Target, ribonuclease VapC3 from an unclassified Candidatus Bathyarchaeota archaeon: MEGAQVLVLDASVAVKWYVIEDQRDKALKLRQDYMDGKIDLVTPSLILYEVGNAIRYHPGAMGSDVEEAIKGLREMEIAIQDLTDAVIKVAANIAFIEDVTFHDATYLAIAESLNTKLITADEKLYEQIKERRGRILLLKNYQ

Starting minibinder, 65 residues: MYAGDLSPEQLKRREEKLALFKKAYAIVDEREKEIKKEEKDPDEVKFRTFILVMSQLKSVLEQLQ

A model of the two together, with the target as the first chain:
């Protein structure tokens, strides 16, 4: 088959798979489309730490919930793209030029290196980015 | 690694894992609708749904062992 469109996934979207937050319906659609092979997803291992931290602070969560959320996300077989020298250089540049965290810049750098978009629910990130908005697909606009 | 880059063996394993998740998440989807009908307190909907998701996730992980 021809390759499905690839999107970069971040924690703001993935967390909605486990907890009830705004735009969960869109996040669940994305997950279903991935599992059905209609799209592909890529993400850095950083996402596992961020999801773990989000579950850590979810009311009523236990340590086993953190473990299971991280392991479950890992078992979804989402392609992992971590820091290469090239990604590091791009991420560092984005972080300083756009004045965003290195964590956010890492997701954008991966999207740029793969010539694709980051799908994110982080609207503050979208508003902060000035020269790379074409690299962002807001979750609320996911069809 | 994208699906197009995977060996036949890797593709089979990936499909098997995703089938388990699809089954579990279908159960979550149906039960979540019932939770929303049963609970009037939004915080209870969030909590019960979280417990449901985590219960199904645990089941998938156990089947993968």
């Amino acid at each position: 088959m021809e390759g499905a469109q690839v999107l970069v996934l971040d924690a703001s979207v993935a967390v909605k798979w486990y907890v009830i937050e705004d735009q969960r319906d869109k996040a669940l659609k994305l997950r279903q489309d991935y599992m059905d092979g209609k799209i592909d997803l890529v993400t850095p291992s950083l996402i596992l730490y961020e999801v773990g931290n989000a579950i850590r602070y979810h009311p009523g969560a236990m340590g086993s919930d953190v473990e299971e959320a991280i392991k479950g996300l890992r078992e979804m077989e989402i392609a992992i793209q971590d820091l290469t020298d090239a990604v590091i250089k791009v991420a560092a540049n984005i972080a300083f030029i756009e004045d965003v965290t290195f964590h956010d810049a890492t997701y954008l750098a991966i999207a740029e290196s793969l010539n694709t978009k980051l799908i994110t629910a982080d609207e503050k990130l979208y508003e902060q980015i000035k020269e790379r908005r074409g690299r962002i697909l807001l979750l609320k606009n996911y069809q | 690694m994208y699906a197009g880059d995977l060996s036949p063996e890797q593709l089979k394993r990936r499909e098997e894992k995703l089938a388990l998740f699809k089954k579990a998440y279908a159960i979550v989807d149906e039960r979540e609708k019932e939770i929303k009908k049963e609970e009037k307190d939004p915080d209870e909907v969030k909590f019960r749904t979280f417990i449901l998701v985590m219960s199904q996730l645990k089941s998938v992980l156990e089947q993968l062992q």

The site is a largely helical face of the target. Nonpolar side chains such as M35, M76, V19, I20 and I55 lie among acidic ones (D36, D40, D65, E68, E75, E77) and the basic R24 and R31. The binder lays two helices across it. Helix 1 sets L18, F21 and Y25 around the target's M35 and M76, while helix 2 runs from the target's I20 past D65 and E68 to E75. The binder's N-terminal loop reaches the target's V6 and A79.

All structures and outcomes here are computed predictions, and none has been tested by experiment. Each mutant is built on and compared with the reference, the best design so far, which is initially the starting sequence.

E32→P makes the modelled interaction much weaker. In helix 1, E32 forms a salt bridge with the target's R24, whereas proline holds no lasting contact. The binder shifts, and its Y2 and F21 lose touch with the target's A79 and G72. Proline removes the charge and also lacks the backbone NH that a helix needs, so the lost bridge and a distorted helix are both plausible causes.

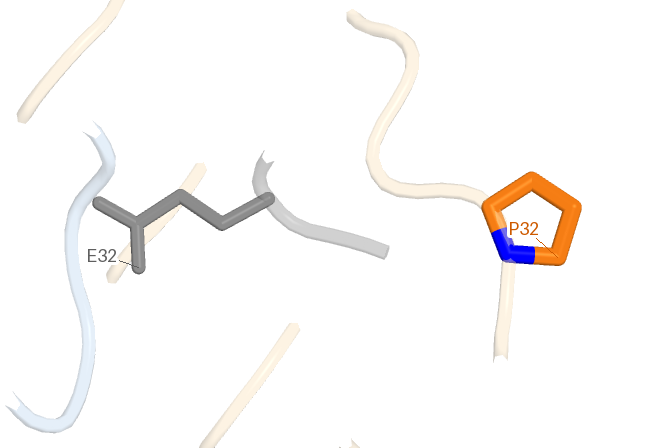
E32→P with the old binder laid onto the new pose and no target residue near enough to draw; close-ups show old side chains in gray, new ones in orange and target residues in blue. Each close-up shows one of several predicted models, with close polar atoms joined by dashes; a bond that most other predictions lack is treated as absent in the text.

F21→L gives a predicted loss. The ring of F21, in the middle of helix 1, covers the target's G72, E75 and M76. Leucine keeps E75 and M76 but misses G72, and the binder's L18 and L57 come away from the target's M35 and G72. A new salt bridge from the binder's D29 to the target's R31 does not make up the difference. Glycine leaves room on a helix surface, and a broad ring probably fills it better than leucine.

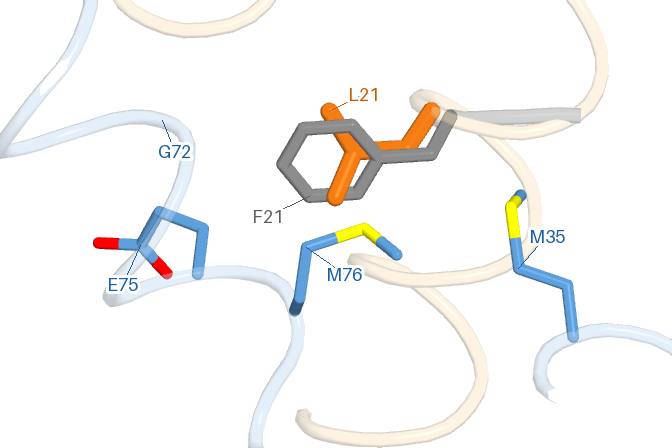
F21→L beside the target's M35, G72, E75 and M76.

E44→M leaves the modelled interaction about the same. Neither side chain at this helix 2 position keeps a contact with the target, so trading charge for a nonpolar group has little to act on.

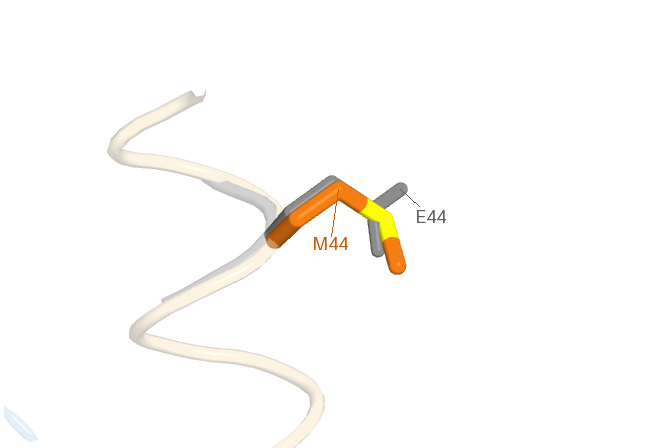
E44→M, with no target residue close enough to be drawn.

M1→A + F21→L + F47→Q + M54→A brings a large predicted loss. Leucine at 21 again fails to reach the target's G72. In helix 2, M54 lies along the target's D65, E68 and A69, while alanine only grazes D65. Position 47 gives up a faint contact with the target's G60, and position 1 stays marginal. The binder's F50 and V53 also slip off the target's I55 and Y18. The loss exceeds that of F21→L alone, and the space left by M54 is a likely contributor, though this mutant does not isolate it.

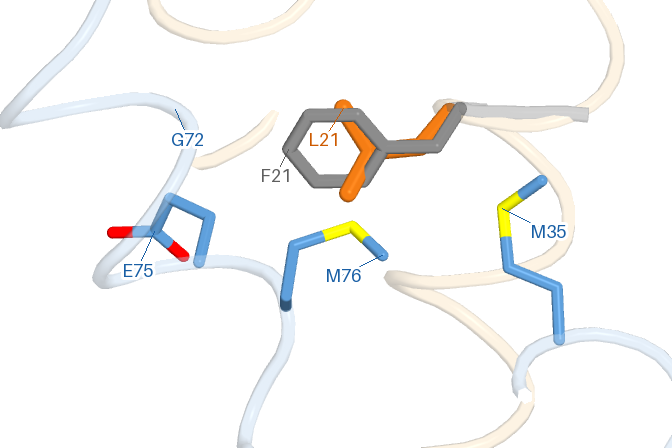
The F21→L mutation of this mutant, with the target's M35, G72, E75 and M76.

With F50→I, the modelled interaction is essentially unchanged. F50 in helix 2 fits among the target's V19, I55, H58, A61 and D65, and isoleucine retains only V19 and D65. Elsewhere the binder's Y2 picks up the target's L114 and its D29 pairs with R31, while L57 and L61 each lose some packing. These shifts may offset one another, or a smaller hydrophobic side chain may simply be enough here.

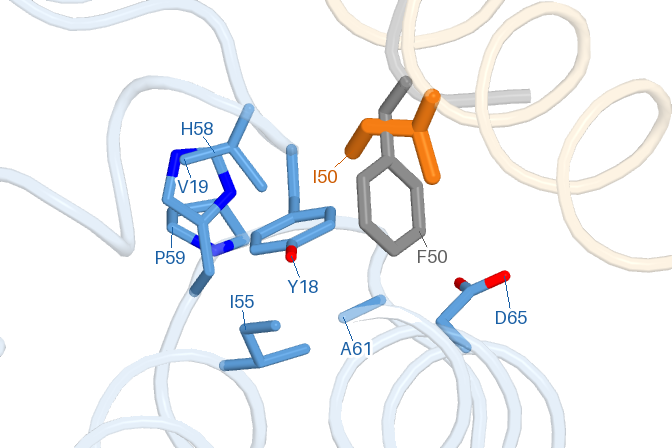
F50→I among the target's Y18, V19, I55, H58, A61 and D65.

A3→H yields neither a predicted gain nor a loss. In the N-terminal loop, alanine just brushes the target's D40. Histidine hydrogen-bonds to that residue and rests against A79, but the binder's R14 loses its own salt bridge to D40. One polar contact seems to be traded for another.

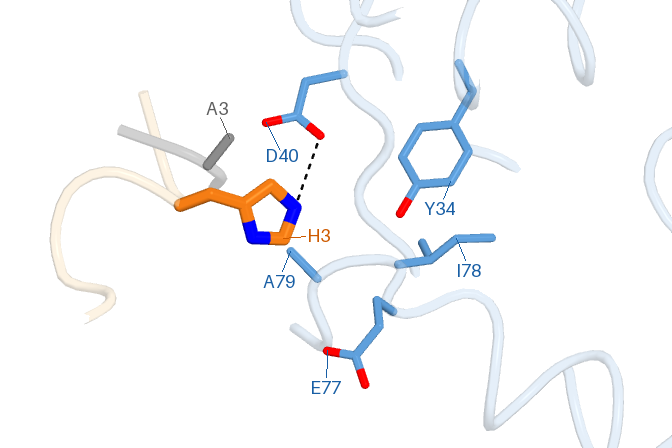
A3→H near the target's D40, E77 and A79.

A3→F also makes no appreciable difference to the modelled interaction. The ring leans on the target's D40, and the bridge from the binder's R14 again disappears. Extra bulk beside this carboxylate appears to bring no net benefit, whether or not it can form a hydrogen bond.

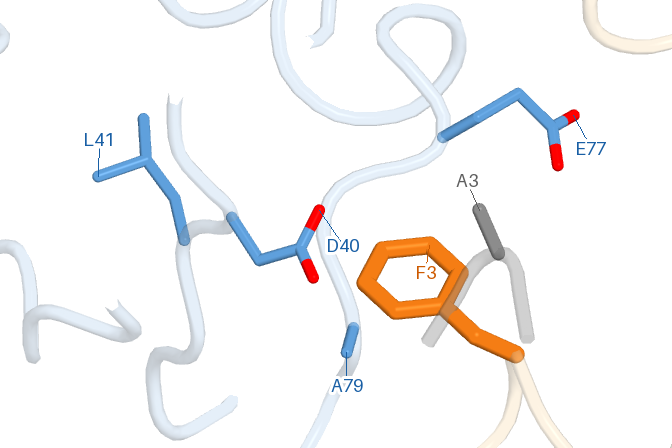
A3→F near the target's D40, L41, E77 and A79.

Y2→F + L18→A + F47→I + F50→Y makes the modelled interaction far weaker. The binder can no longer be placed reliably, so only the old contacts can be read. Alanine removes most of the side chain with which L18 meets the target's M35 and M76, and tyrosine adds a hydroxyl where F50 is surrounded by V19, I55 and their neighbours. Either could be costly, but their effects cannot be separated from the changes at binder positions 2 and 47.

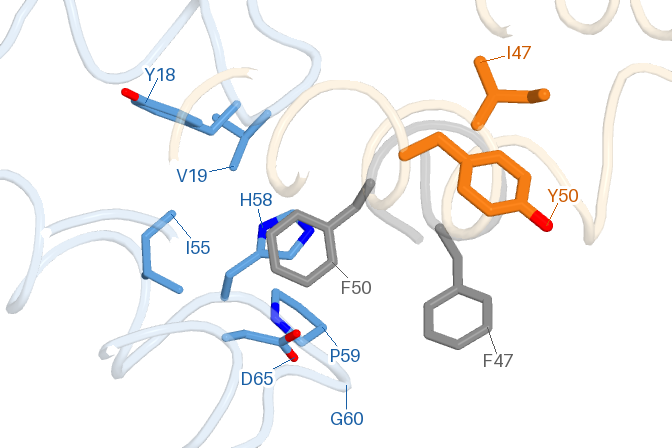
F50→Y and F47→I laid onto the reference pose, with the target's V19, I55, H58, G60 and D65.

After M1→I, the modelled interaction holds level. Both residues only skim the target's A79 and I80, and the binder's Y2 exchanges A79 for the target's L114. The terminal side chain seems too loosely engaged for this swap to matter.

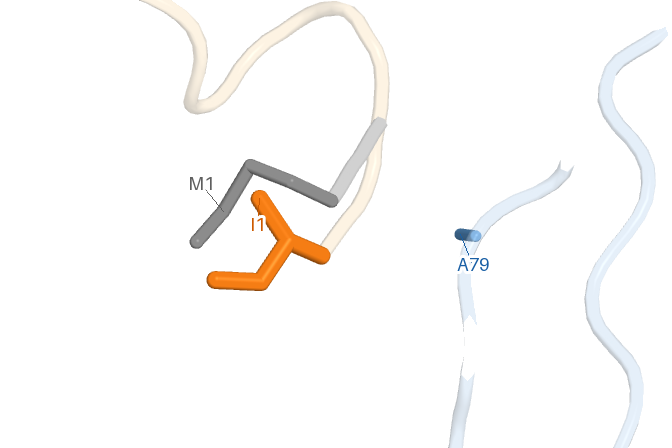
M1→I next to the target's A79.

V53→E produces no clear predicted change. V53 in helix 2 sits against the target's Y18, while glutamate forms salt bridges with R24 and R31 instead. The binder's F50 gains the target's Y18 and I20, but Y2 leaves A79, F21 leaves G72, and K22 loses its hydrogen bond to the M35 backbone. The acid suits its basic neighbours, yet the lost contacts and the cost of shedding water from charged groups may cancel the benefit.

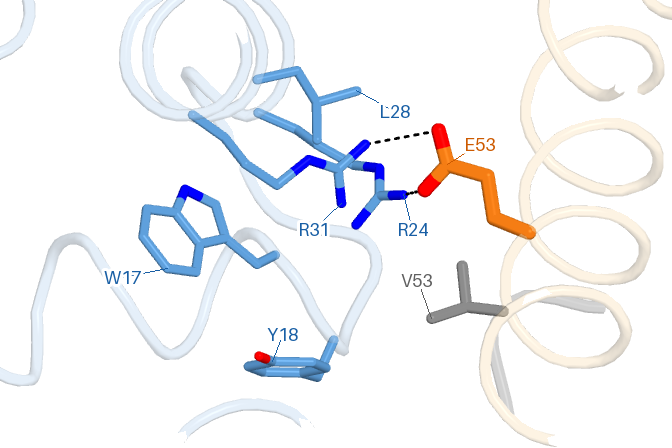
V53→E with the target's W17, Y18, R24 and R31.

The modelled interaction gets weaker with K22→L. From helix 1, K22 lays its aliphatic stem against the target's M35 and D36, hydrogen-bonds to the M35 backbone and forms a salt bridge with D36. Leucine keeps only the nonpolar contact with M35, and the binder's Y2 also loses the target's A79. The charged tip is probably what makes lysine the better fit.

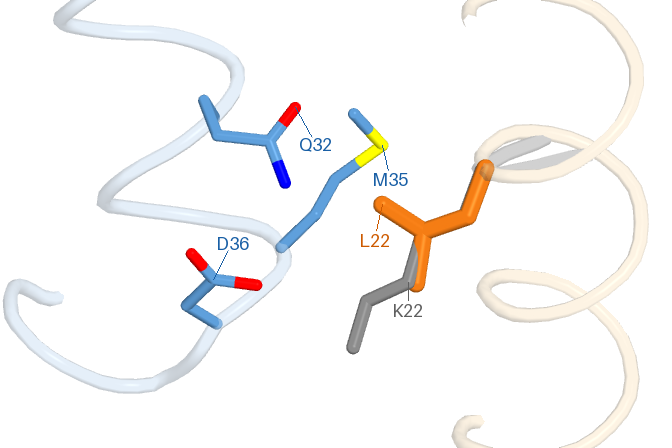
K22→L beside the target's Q32, M35 and D36.

Y2→V + L18→S + F50→Q + L61→E results in a large predicted loss. No trustworthy pose emerges. The mutant shortens the loop residue facing the target's V6 and puts polar groups at nonpolar contacts on both helices. Serine replaces the leucine against the target's M35 and M76, glutamine replaces the ring against V19 and I55, and glutamate replaces a leucine beside E68 and K71. Lost hydrophobic burial is a reasonable explanation, without pointing to any one mutation.

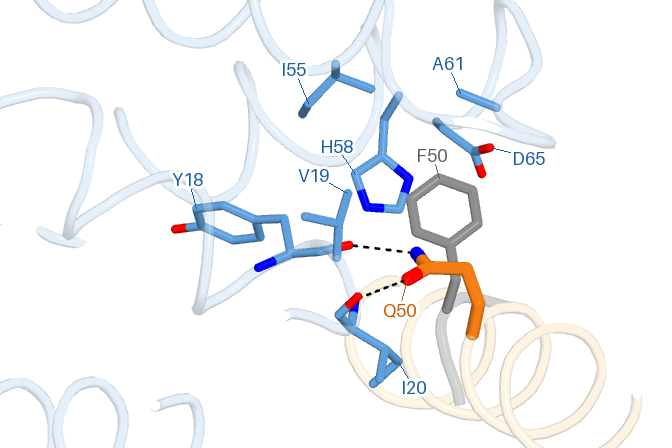
The F50→Q mutation of this mutant, with the target's V19, I20, I55, H58, A61 and D65.

For Y2→M + K17→E + Y25→S + L64→A, the modelled interaction weakens sharply. Here too the binder's position is too uncertain to assign new contacts. In the reference, K17 forms salt bridges with the target's E75 and E77, so glutamate would be expected to repel them. Y25 covers the target's R31 and M35, and L64 touches E75, and both become much smaller. These changes and the methionine in the loop arrive together, so the share of each is unknown.

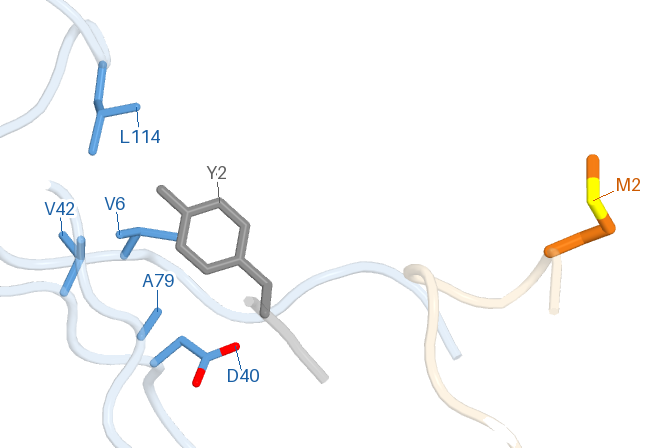
The Y2→M mutation laid onto the reference pose, with the target's V6, D40, V42, A79 and L114.

Y2→L delivers a predicted gain. Leucine preserves the loop's contacts with the target's V6 and A79 and adds one with D40, although the binder's R14 drops its hydrogen bond to the target's Y34. A compact, branched side chain may settle against these strand residues more easily than a long phenol ring. This mutant becomes the reference.

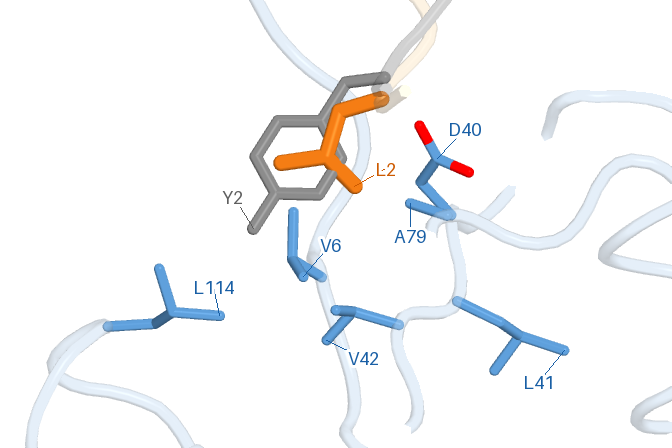
Y2→L among the target's V6, D40, V42, A79 and L114.

L18→F makes the modelled interaction stronger. In the current reference, L18 in helix 1 touches the target's Y34, M35 and M76, and phenylalanine meets the same residues. Its larger ring probably fills this aromatic and sulfur-rich patch more fully. The polar contacts nearby rearrange as well. The binder's R14 leaves the target's Y34 and D40 for a salt bridge and a backbone hydrogen bond with E77, and K17 hydrogen-bonds to the backbone of the target's E75. The mutation is carried forward alongside Y2→L.

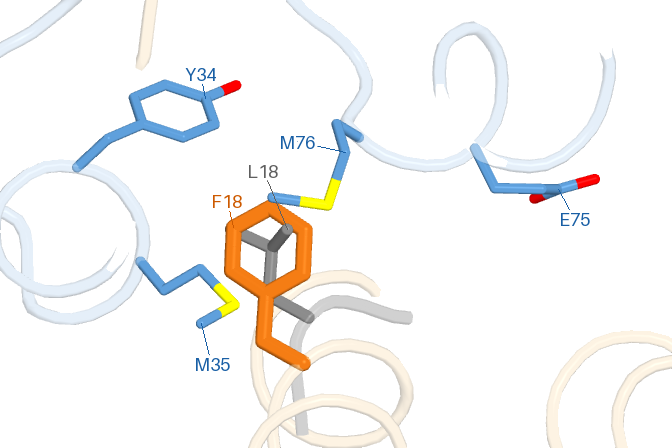
L18→F with the target's Y34, M35, E75 and M76.

M1→Q + Y25→F + T49→V + I51→R registers a predicted gain. In helix 2, I51 has no lasting partner, whereas arginine forms a salt bridge with the target's D65. F25 and V49 each shed a hydroxyl while keeping their partners on the target, R31 and M35 for the former and I20 for the latter. Q1 retains the backbone hydrogen bond to the target's E77 that M1 makes in the reference. The binder's F21 now also reaches the target's M35, and F47 settles against G60. The new bridge and the more nonpolar contacts could both help, but no mutant tests them separately. All four mutations are kept.

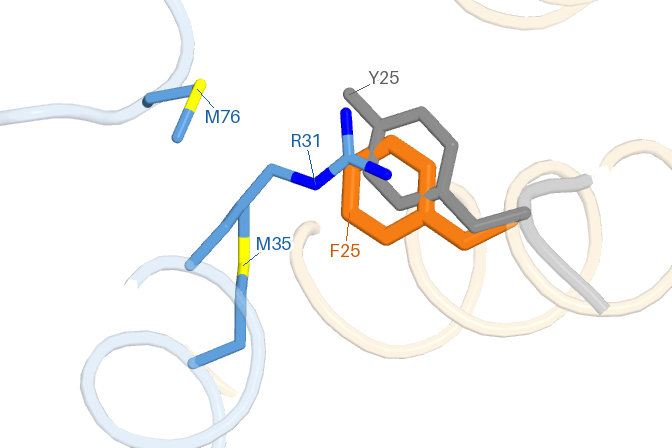
The Y25→F mutation of this mutant, with the target's R31, M35 and M76.

The best design carries M1→Q + Y2→L + L18→F + Y25→F + T49→V + I51→R. Its pose is modelled with confidence, and it shows a large predicted gain over the start.

Final sequence: QLAGDLSPEQLKRREEKFALFKKAFAIVDEREKEIKKEEKDPDEVKFRVFRLVMSQLKSVLEQLQ

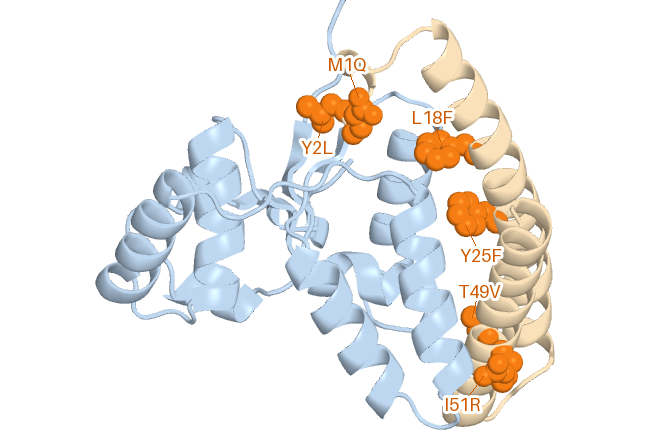
The whole final complex, with the target in pale blue, the binder in pale orange and the side chains that differ from the start as orange spheres.

Against this target, the predictions favor a binder with aromatic side chains around the target's M35 and M76. Phenylalanine is preferred to leucine at binder positions 18 and 21, and another ring at 25 covers the target's R31 and M35. In the loop, leucine at 2 is preferred to tyrosine against the target's V6 and A79. Helix 2 supplies a largely nonpolar face through V49, F50, M54, L57, L61 and L64, although isoleucine is tolerated at 50 and glutamate at 53.

Around this core, the favored design matches the target's charges. The binder's R14 and K17 face the target's E75 and E77, K22 pairs with D36, R51 with D65, and E32 with R24. Of these, K22 has the most direct support, since replacing it alone with leucine gives a predicted loss. The side chains tried singly at binder positions 1, 3 and 44 make little difference. The predictions argue against proline at 32 in helix 1, against removing the positive charge at 22, and against shrinking several interface side chains or making them polar at once.